# Nanobody design against a putative pterin-4-alpha-carbinolamine dehydratase

Target, from the Terrabacteria group: MSDLSREQCVKPQKGMPPLSGNEVDNLLPLAEGWLVIDSEEVPKLQKTFRFKRYKDALDFVVAVGWAADEQDHHPKITIEYGKVTVEWWTHVINGLHRNDFIMAAKTDEIYRSREDTKPRIS

Starting nanobody, numbered sequentially: QVQLQESGGGLVQAGGSLRLSCAASGSNFSKKTLGWYRQAPGKQRELVAAITRNEYTNYANSVKGRFTISRDNAANTVYLQMNSLKPEDTAVYYCNVLSGNPLDPSPDYWGQGTQVTVSS

Folding the sequences together gives this model.
Amino acid sequence: MSDLSREQCVKPQKGMPPLSGNEVDNLLPLAEGWLVIDSEEVPKLQKTFRFKRYKDALDFVVAVGWAADEQDHHPKITIEYGKVTVEWWTHVINGLHRNDFIMAAKTDEIYRSREDTKPRIS
Amino acid sequence: QVQLQESGGGLVQAGGSLRLSCAASGSNFSKKTLGWYRQAPGKQRELVAAITRNEYTNYANSVKGRFTISRDNAANTVYLQMNSLKPEDTAVYYCNVLSGNPLDPSPDYWGQGTQVTVSS
């Protein structure tokens, strides 16, 4: 099974259709915990990530932001005390593209690798 | 203003099937995300399945491959076909009508639900 988090985003072709329901159904198992939502009539991938400290949530947001710039594919991020909600979609097609699943997987890897979840030496 | 009525619950043997229905009133049904939720005794209500206006679907891992959500916009109705039922599926099942995010259902629209009981 391919590891989506190691794939690179590609520039979508203008006018291509968004992924179909069947194509999304095949990709969702690779993005555990992500849901397809309808926001402002656009299908998007969404997941909420939990944190004990606001600073740890801020660090996560910054890391996701850097990954987004690296891949030239950007999300909506909402930070609140105790949680961060991340939404991926592809603006030029007003819907879902494989890039969104790639970025969802990278987002998950960033969360799993957080420094605040590792034993500290102090 | 939305009014929801769940139906189709009952007692069924493990391995059996049930089809839940939820009739909705109100405008713009075809533009809403629809969801089924369940609550077992002593547990929090959980998302079971959701279907967007364009029929993208989400399922809880515990029901994937066994349950199917569908919608009939002409009848203002959402369905949950439940196959291969297990005792752990026993719960009160609720539907809800959402603006798009199945994890953010409207708290003012929860009805009485419909009881599903699966015996071994």

All structures here are modeled, so read every binding effect as a prediction rather than a measurement.

## CDR2 and CDR3 along the target's Leu35 to Asp38 strand

The first candidate has tyrosine in place of Thr52, aspartate in place of Arg53, tyrosine in place of Asn58 and glutamate in place of Pro102. On the target, Thr52 grazes the strand, Arg53 forms a salt bridge with Glu41, Asn58 hydrogen-bonds to the Val36 backbone, and Pro102 rests on Leu35. Once these replacements are introduced, the nanobody becomes a far weaker predicted binder, with no reliable pose. Aspartate may be repelled by the target's Asp38 and Glu41, and the tyrosines may crowd the strand.

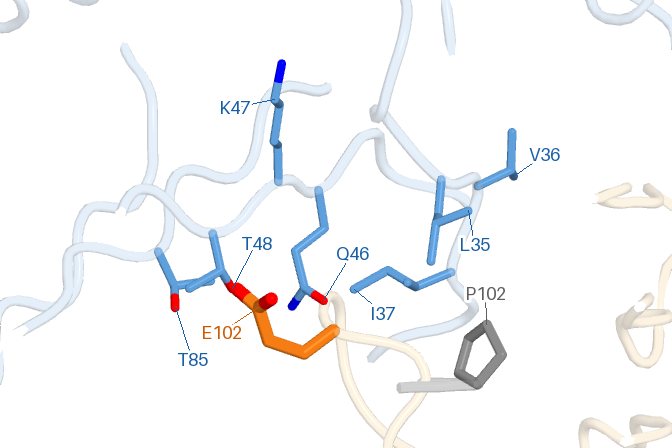
Glutamate in place of Pro102 near the target's Leu35, Ile37 and Gln46, with the old side chain gray, the new one orange and target residues blue. Throughout, dashed lines are the polar contacts of just the one model drawn; only those that persist from model to model count as bonds in the text.

Next come glutamate in place of Gly100, whose backbone bonds to that of the target's Asp38, and valine in place of Asn101, which touches the target's Ile37 and bonds to Gln46. When both are introduced, the modeled complex is tighter, and this candidate becomes the template, the best design so far. Glu100 makes little contact, while Val101 bonds to Gln46 through its backbone. The gain may be indirect, since the binder's Thr33 now packs on Ile37 and hydrogen-bonds to Asp38.

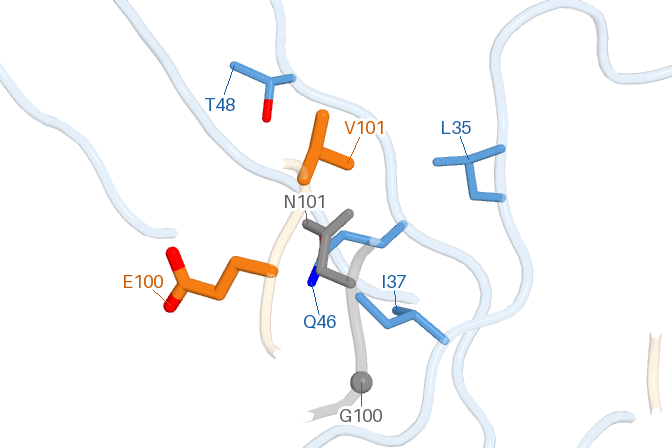
Valine in place of Asn101 and glutamate in place of Gly100, with the target's Leu35, Ile37, Gln46 and Thr48.

## The strand and the patch around the target's Val24

This candidate puts arginine in place of Thr33, histidine in place of Tyr56, serine in place of Asn58 and tryptophan in place of Ser99. Thr33 and Asn58 hold the target's strand, which Ser99 only brushes. Tyr56 lies against the target's Gly21, Val24, Val36 and Pro43 and bonds to the Leu19 backbone. Following these replacements, the binder is expected to bind far less tightly, and no dependable pose emerges. Bulk beside the strand and a smaller ring at 56 are both plausible causes.

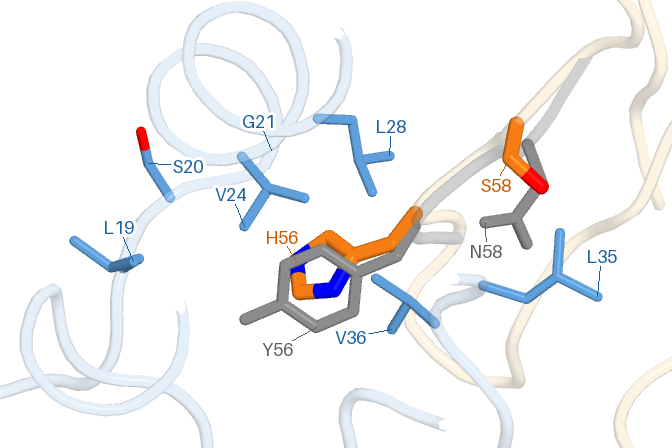
Histidine in place of Tyr56 and serine in place of Asn58, with the target's Leu19, Gly21, Val24, Leu35 and Val36.

Another tries isoleucine in place of Arg53, phenylalanine in place of Tyr56, valine in place of Thr57 and proline in place of Ser99. Arg53 and Tyr56 bond to the target's Glu41 and Leu19 respectively; the other two sit at the margin. Bearing these replacements, the binder is predicted to bind far less strongly. Phe56 keeps the packing but lacks the hydroxyl to bond with Leu19, and Ile53 gives up the salt bridge. The hydroxyl may matter, though proline could also distort CDR3.

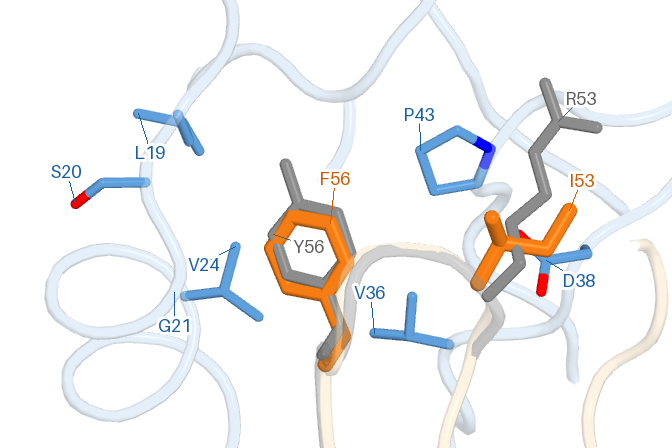
Phenylalanine in place of Tyr56 and isoleucine in place of Arg53, with the target's Leu19, Val24, Asp38 and Pro43.

Three adjacent positions change next, with methionine in place of Tyr56, alanine in place of Thr57 and serine in place of Asn58. The originals cover the target's Val24 patch, skim its Asp25 and Leu28, and bond to its Val36. The prediction for this variant is much worse binding, without a trustworthy pose. Methionine offers neither a ring nor a hydroxyl, and serine may be too short to reach the Val36 backbone.

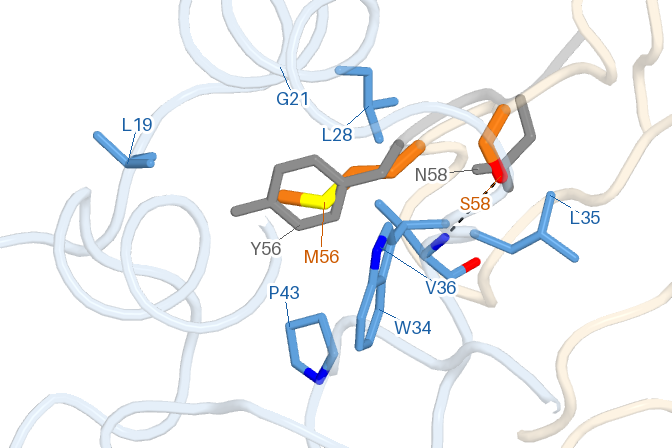
Methionine in place of Tyr56 and serine in place of Asn58, with the target's Leu19, Gly21, Leu35 and Val36.

## The surface from the target's Ile37 to Glu41

Here the binder takes isoleucine in place of Leu98, which packs on the target's Ile37, and alanine in place of Pro102, which has no stable contact in the template. Following this pair, it binds far more weakly in the model. Ile98 only grazes Ile37, Ala102 finds no partner, and the binder's Leu103 leaves the target's Arg50 and Lys83. CDR3 may be seated less well, although these contacts hardly explain so large a drop.

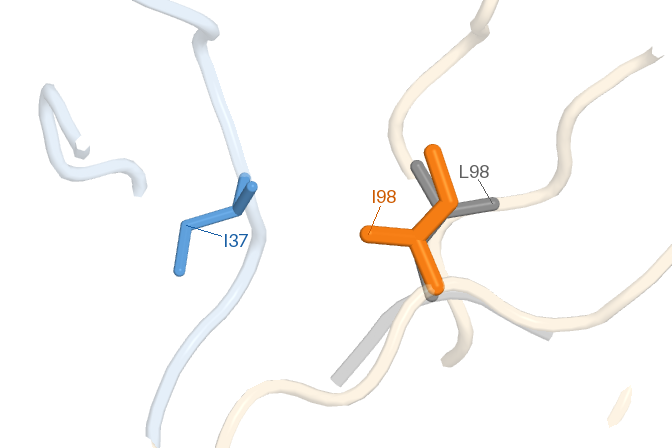
Isoleucine in place of Leu98 beside the target's Ile37.

The next candidate carries proline in place of Lys31, arginine in place of Tyr56, glycine in place of Leu98 and aspartate in place of Glu100. On the target, Lys31 pairs with Glu41, Tyr56 covers Val24, Leu98 meets Ile37, and Glu100 touches little. Once these are introduced, the nanobody becomes a much weaker predicted binder and cannot be placed with confidence. Losing a salt bridge and two packing side chains together is probably too costly.

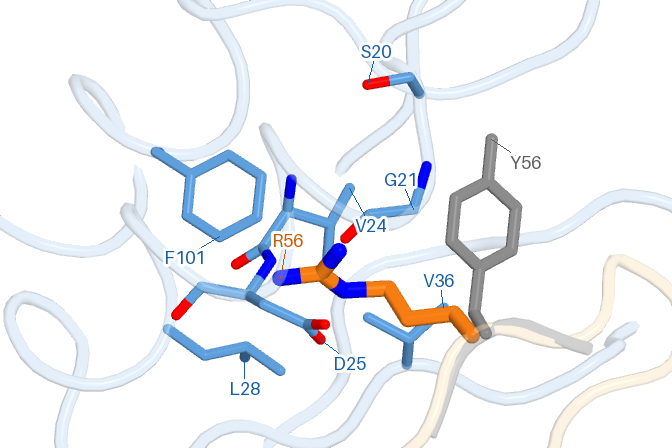
Arginine in place of Tyr56, with the target's Gly21, Val24, Asp25 and Val36.

Leucine in place of Lys31 and leucine in place of Arg53 remove both salt bridges to the target's Glu41, while asparagine in place of Tyr56 takes the ring off its Val24 patch. When these are introduced, the computed complex is far weaker and its pose uncertain. Glu41 is left without either positive partner, and asparagine is likely too small to cover the patch.

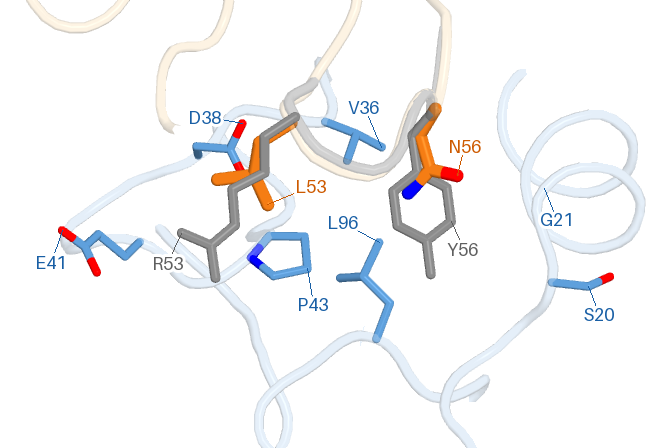
Asparagine in place of Tyr56 and leucine in place of Arg53, with the target's Val36, Asp38, Glu41 and Pro43.

A further candidate has asparagine in place of Lys32 and valine in place of each of Thr33, Thr57 and Leu98. Lys32 and Thr57 are peripheral, Thr33 bonds to the target's Asp38, and both Thr33 and Leu98 pack on its Ile37. Following these replacements, the binder is expected to hold the target far less tightly, with no convincing pose. Valine mimics threonine's shape but lacks its hydroxyl, so lost bonds to Asp38 are one likely cause.

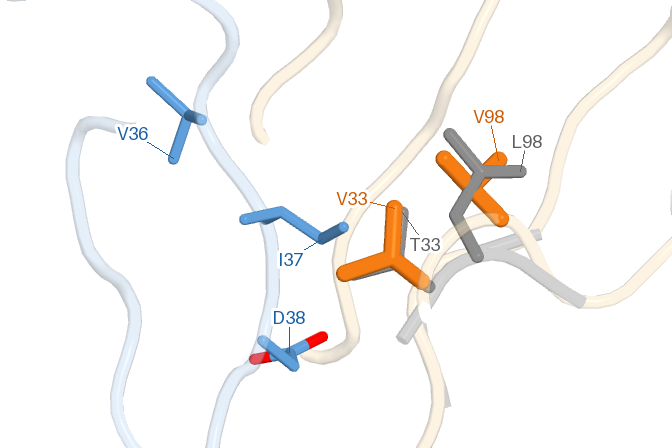
Valine in place of Thr33 and of Leu98, with the target's Val36, Ile37 and Asp38.

Then come lysine in place of Arg53, histidine in place of Thr57, valine in place of Asn58 and methionine in place of Leu98. On the target, the originals respectively grip Asp38 and Glu41, skim Asp25 and Leu28, bond to Val36, and pack on Ile37. Bearing all four, the binder is predicted to bind much less strongly, and its placement is unresolved. Lysine preserves the charge, so suspicion falls more on Val58, whose side chain cannot hydrogen-bond.

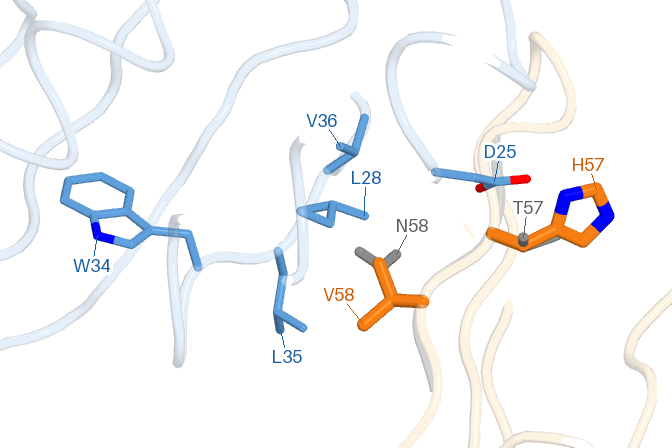
Valine in place of Asn58 and histidine in place of Thr57, with the target's Asp25, Leu28, Leu35 and Val36.

The following replacements are all polar: asparagine in place of Lys31, serine in place of Thr33 and threonine in place of Ser99. Lys31 pairs with the target's Glu41, Thr33 holds its Ile37 and Asp38, and Ser99 touches lightly. For this variant, modeled binding is far worse. The pose shifts, Asn31 and Thr99 make no lasting contact, and Ser33 only brushes Asp38. Threonine's methyl group may help position its hydroxyl, though the lost salt bridge could matter as much.

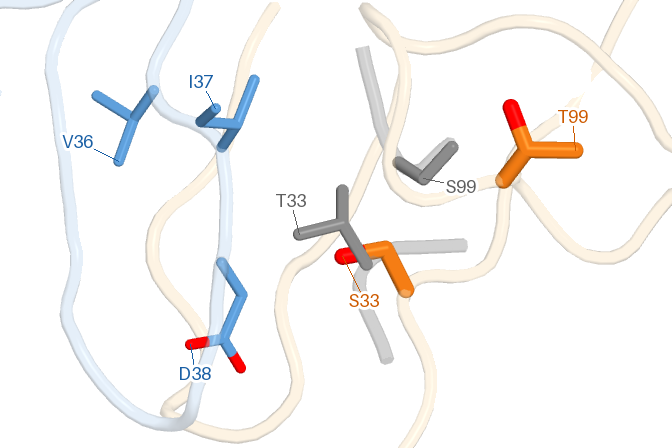
Serine in place of Thr33 and threonine in place of Ser99, with the target's Val36, Ile37 and Asp38.

## Contacts around the target's Pro43 and Gln46

This candidate has serine in place of Arg53, alanine in place of Pro102 and glutamine in place of Leu103. Arg53 engages the target's Asp38 and Glu41, Pro102 has no steady partner, and Leu103 lies on the target's Thr48, Arg50 and Lys83. Following these replacements, the binder is predicted to bind more strongly, and it becomes the template.

Ser53 bonds to Asp38, and the salt bridge at 53 proves dispensable. Ala102 packs on Ile37 and bonds to Gln46 through its backbone, which unlike proline's can donate a hydrogen bond. Gln103 bonds to the backbone of the target's Gly33 and Thr48. Since Ala102 made no stable contact alongside Ile98 earlier, its value probably depends on the surrounding loop.

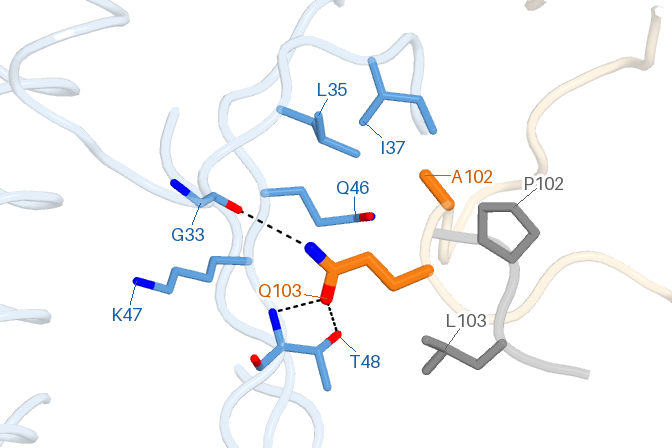
Glutamine in place of Leu103 and alanine in place of Pro102, with the target's Gly33, Ile37, Gln46 and Thr48.

The next has valine in place of Lys31, tyrosine in place of Asn54, aspartate in place of Ala102 and methionine in place of Gln103. On the target, Lys31 pairs with Glu41, Asn54 grazes Pro43, Ala102 meets Ile37 and Gln46, and Gln103 bonds to Gly33 and Thr48. Once these are introduced, the nanobody becomes a far weaker predicted binder with no settled pose. Removing polar contacts at 31 and 103 while putting a charge beside Ile37 could account for this.

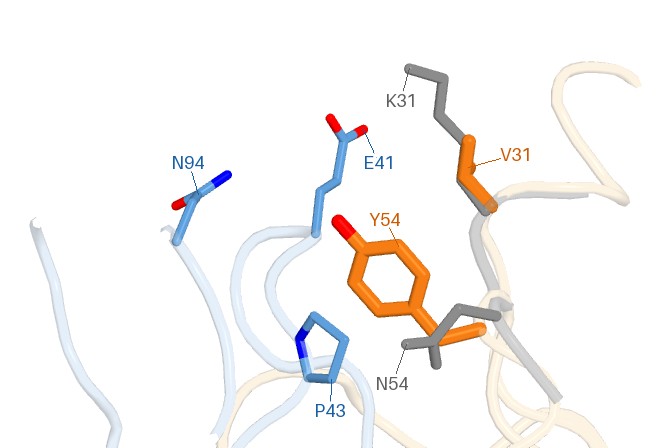
Tyrosine in place of Asn54 and valine in place of Lys31, with the target's Glu41, Pro43 and Asn94.

Another pairs glutamate in place of Tyr56, which now also touches the target's Leu96, with isoleucine in place of Val101, which skims its Gln46, Thr48 and Thr85. When both are introduced, the modeled complex is far weaker and lacks a reliable pose. The change at 101 is conservative, so a carboxylate in the largely nonpolar Val24 patch is the likelier cause.

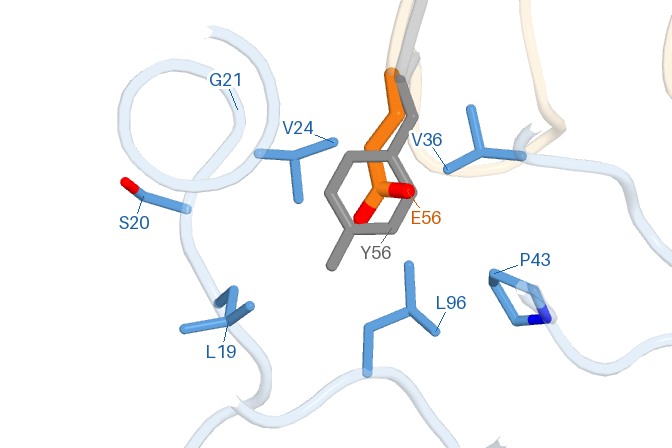
Glutamate in place of Tyr56, with the target's Leu19, Val24, Val36, Pro43 and Leu96.

Next are valine in place of Ser53, arginine in place of Asn54, isoleucine in place of Leu98 and serine in place of Glu100. On the target, Ser53 bonds to Asp38, Asn54 grazes Pro43, Leu98 packs on Ile37, and Glu100 bonds to Glu40 and Gln46. Following these replacements, the binder is expected to bind more tightly, and it takes over as the template.

Val53 packs on Asp38 and keeps the backbone bond, while Arg54 lies on Pro43 and reaches the backbone of the target's Asn94. Ile98 packs on Ile37 this time. Ser100 touches little, but the binder's Val101 gains packing on Leu35 and Gln46. Arginine's reach and a less negative charge near this acidic loop may both help, though no single replacement can be credited.

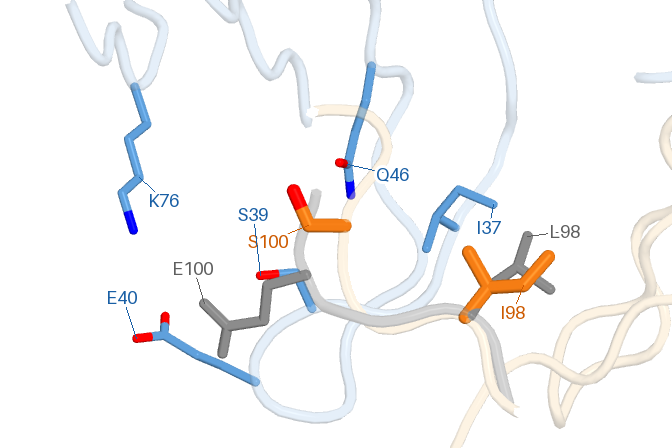
Serine in place of Glu100 and isoleucine in place of Leu98, with the target's Ile37, Glu40 and Gln46.

A further pair is asparagine in place of Thr33, which holds the target's Ile37 and Asp38, and glutamine in place of Tyr56, which covers its Val24 patch and bonds to Leu19. Bearing both, the binder is predicted to bind far less strongly, with no credible pose. The amides can hydrogen-bond but probably cannot reproduce the packing of a methyl group and an aromatic ring.

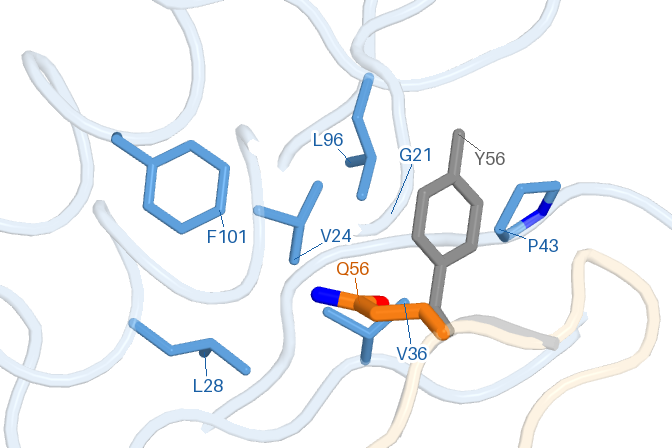
Glutamine in place of Tyr56, with the target's Gly21, Val24, Val36 and Pro43.

## The interface as a whole

The best design is the template that introduced Arg54. It is predicted to bind far better than the starting nanobody, with a confidently modeled interface, and carries forward Val53, Arg54, Ile98, Ser100, Val101, Ala102 and Gln103.

Its sequence: QVQLQESGGGLVQAGGSLRLSCAASGSNFSKKTLGWYRQAPGKQRELVAAITVREYTNYANSVKGRFTISRDNAANTVYLQMNSLKPEDTAVYYCNVISSVAQDPSPDYWGQGTQVTVSS

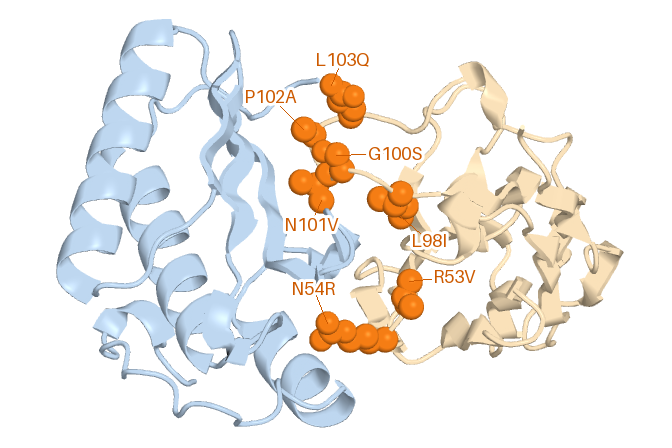
The final complex, with the target pale blue, the binder pale orange and side chains that differ from the start as orange spheres.

The predictions favor a binder that grips the target's Leu35 to Asp38 strand with both packing and hydrogen bonds. That means threonine at binder position 33 against Ile37 and Asp38, asparagine at 58 for the Val36 backbone, and leucine or isoleucine at 98 on Ile37. Tyrosine at 56 supplies a ring for the Val24 patch and a hydroxyl for Leu19, while lysine at 31 pairs with Glu41. Every candidate replacing Lys31, Thr33, Tyr56 or Asn58 fares far worse in the models, though none was changed alone.

There is more latitude elsewhere. The favored combinations have serine or valine at 53 against Asp38, arginine at 54 reaching over Pro43, and compact residues at 101 and 102, which end up on the target's Leu35, Gln46 and Thr85. The predictions argue against bulky additions beside the strand, charges in the Val24 patch, and stripping the hydrogen-bonding groups from positions 33, 56 and 58.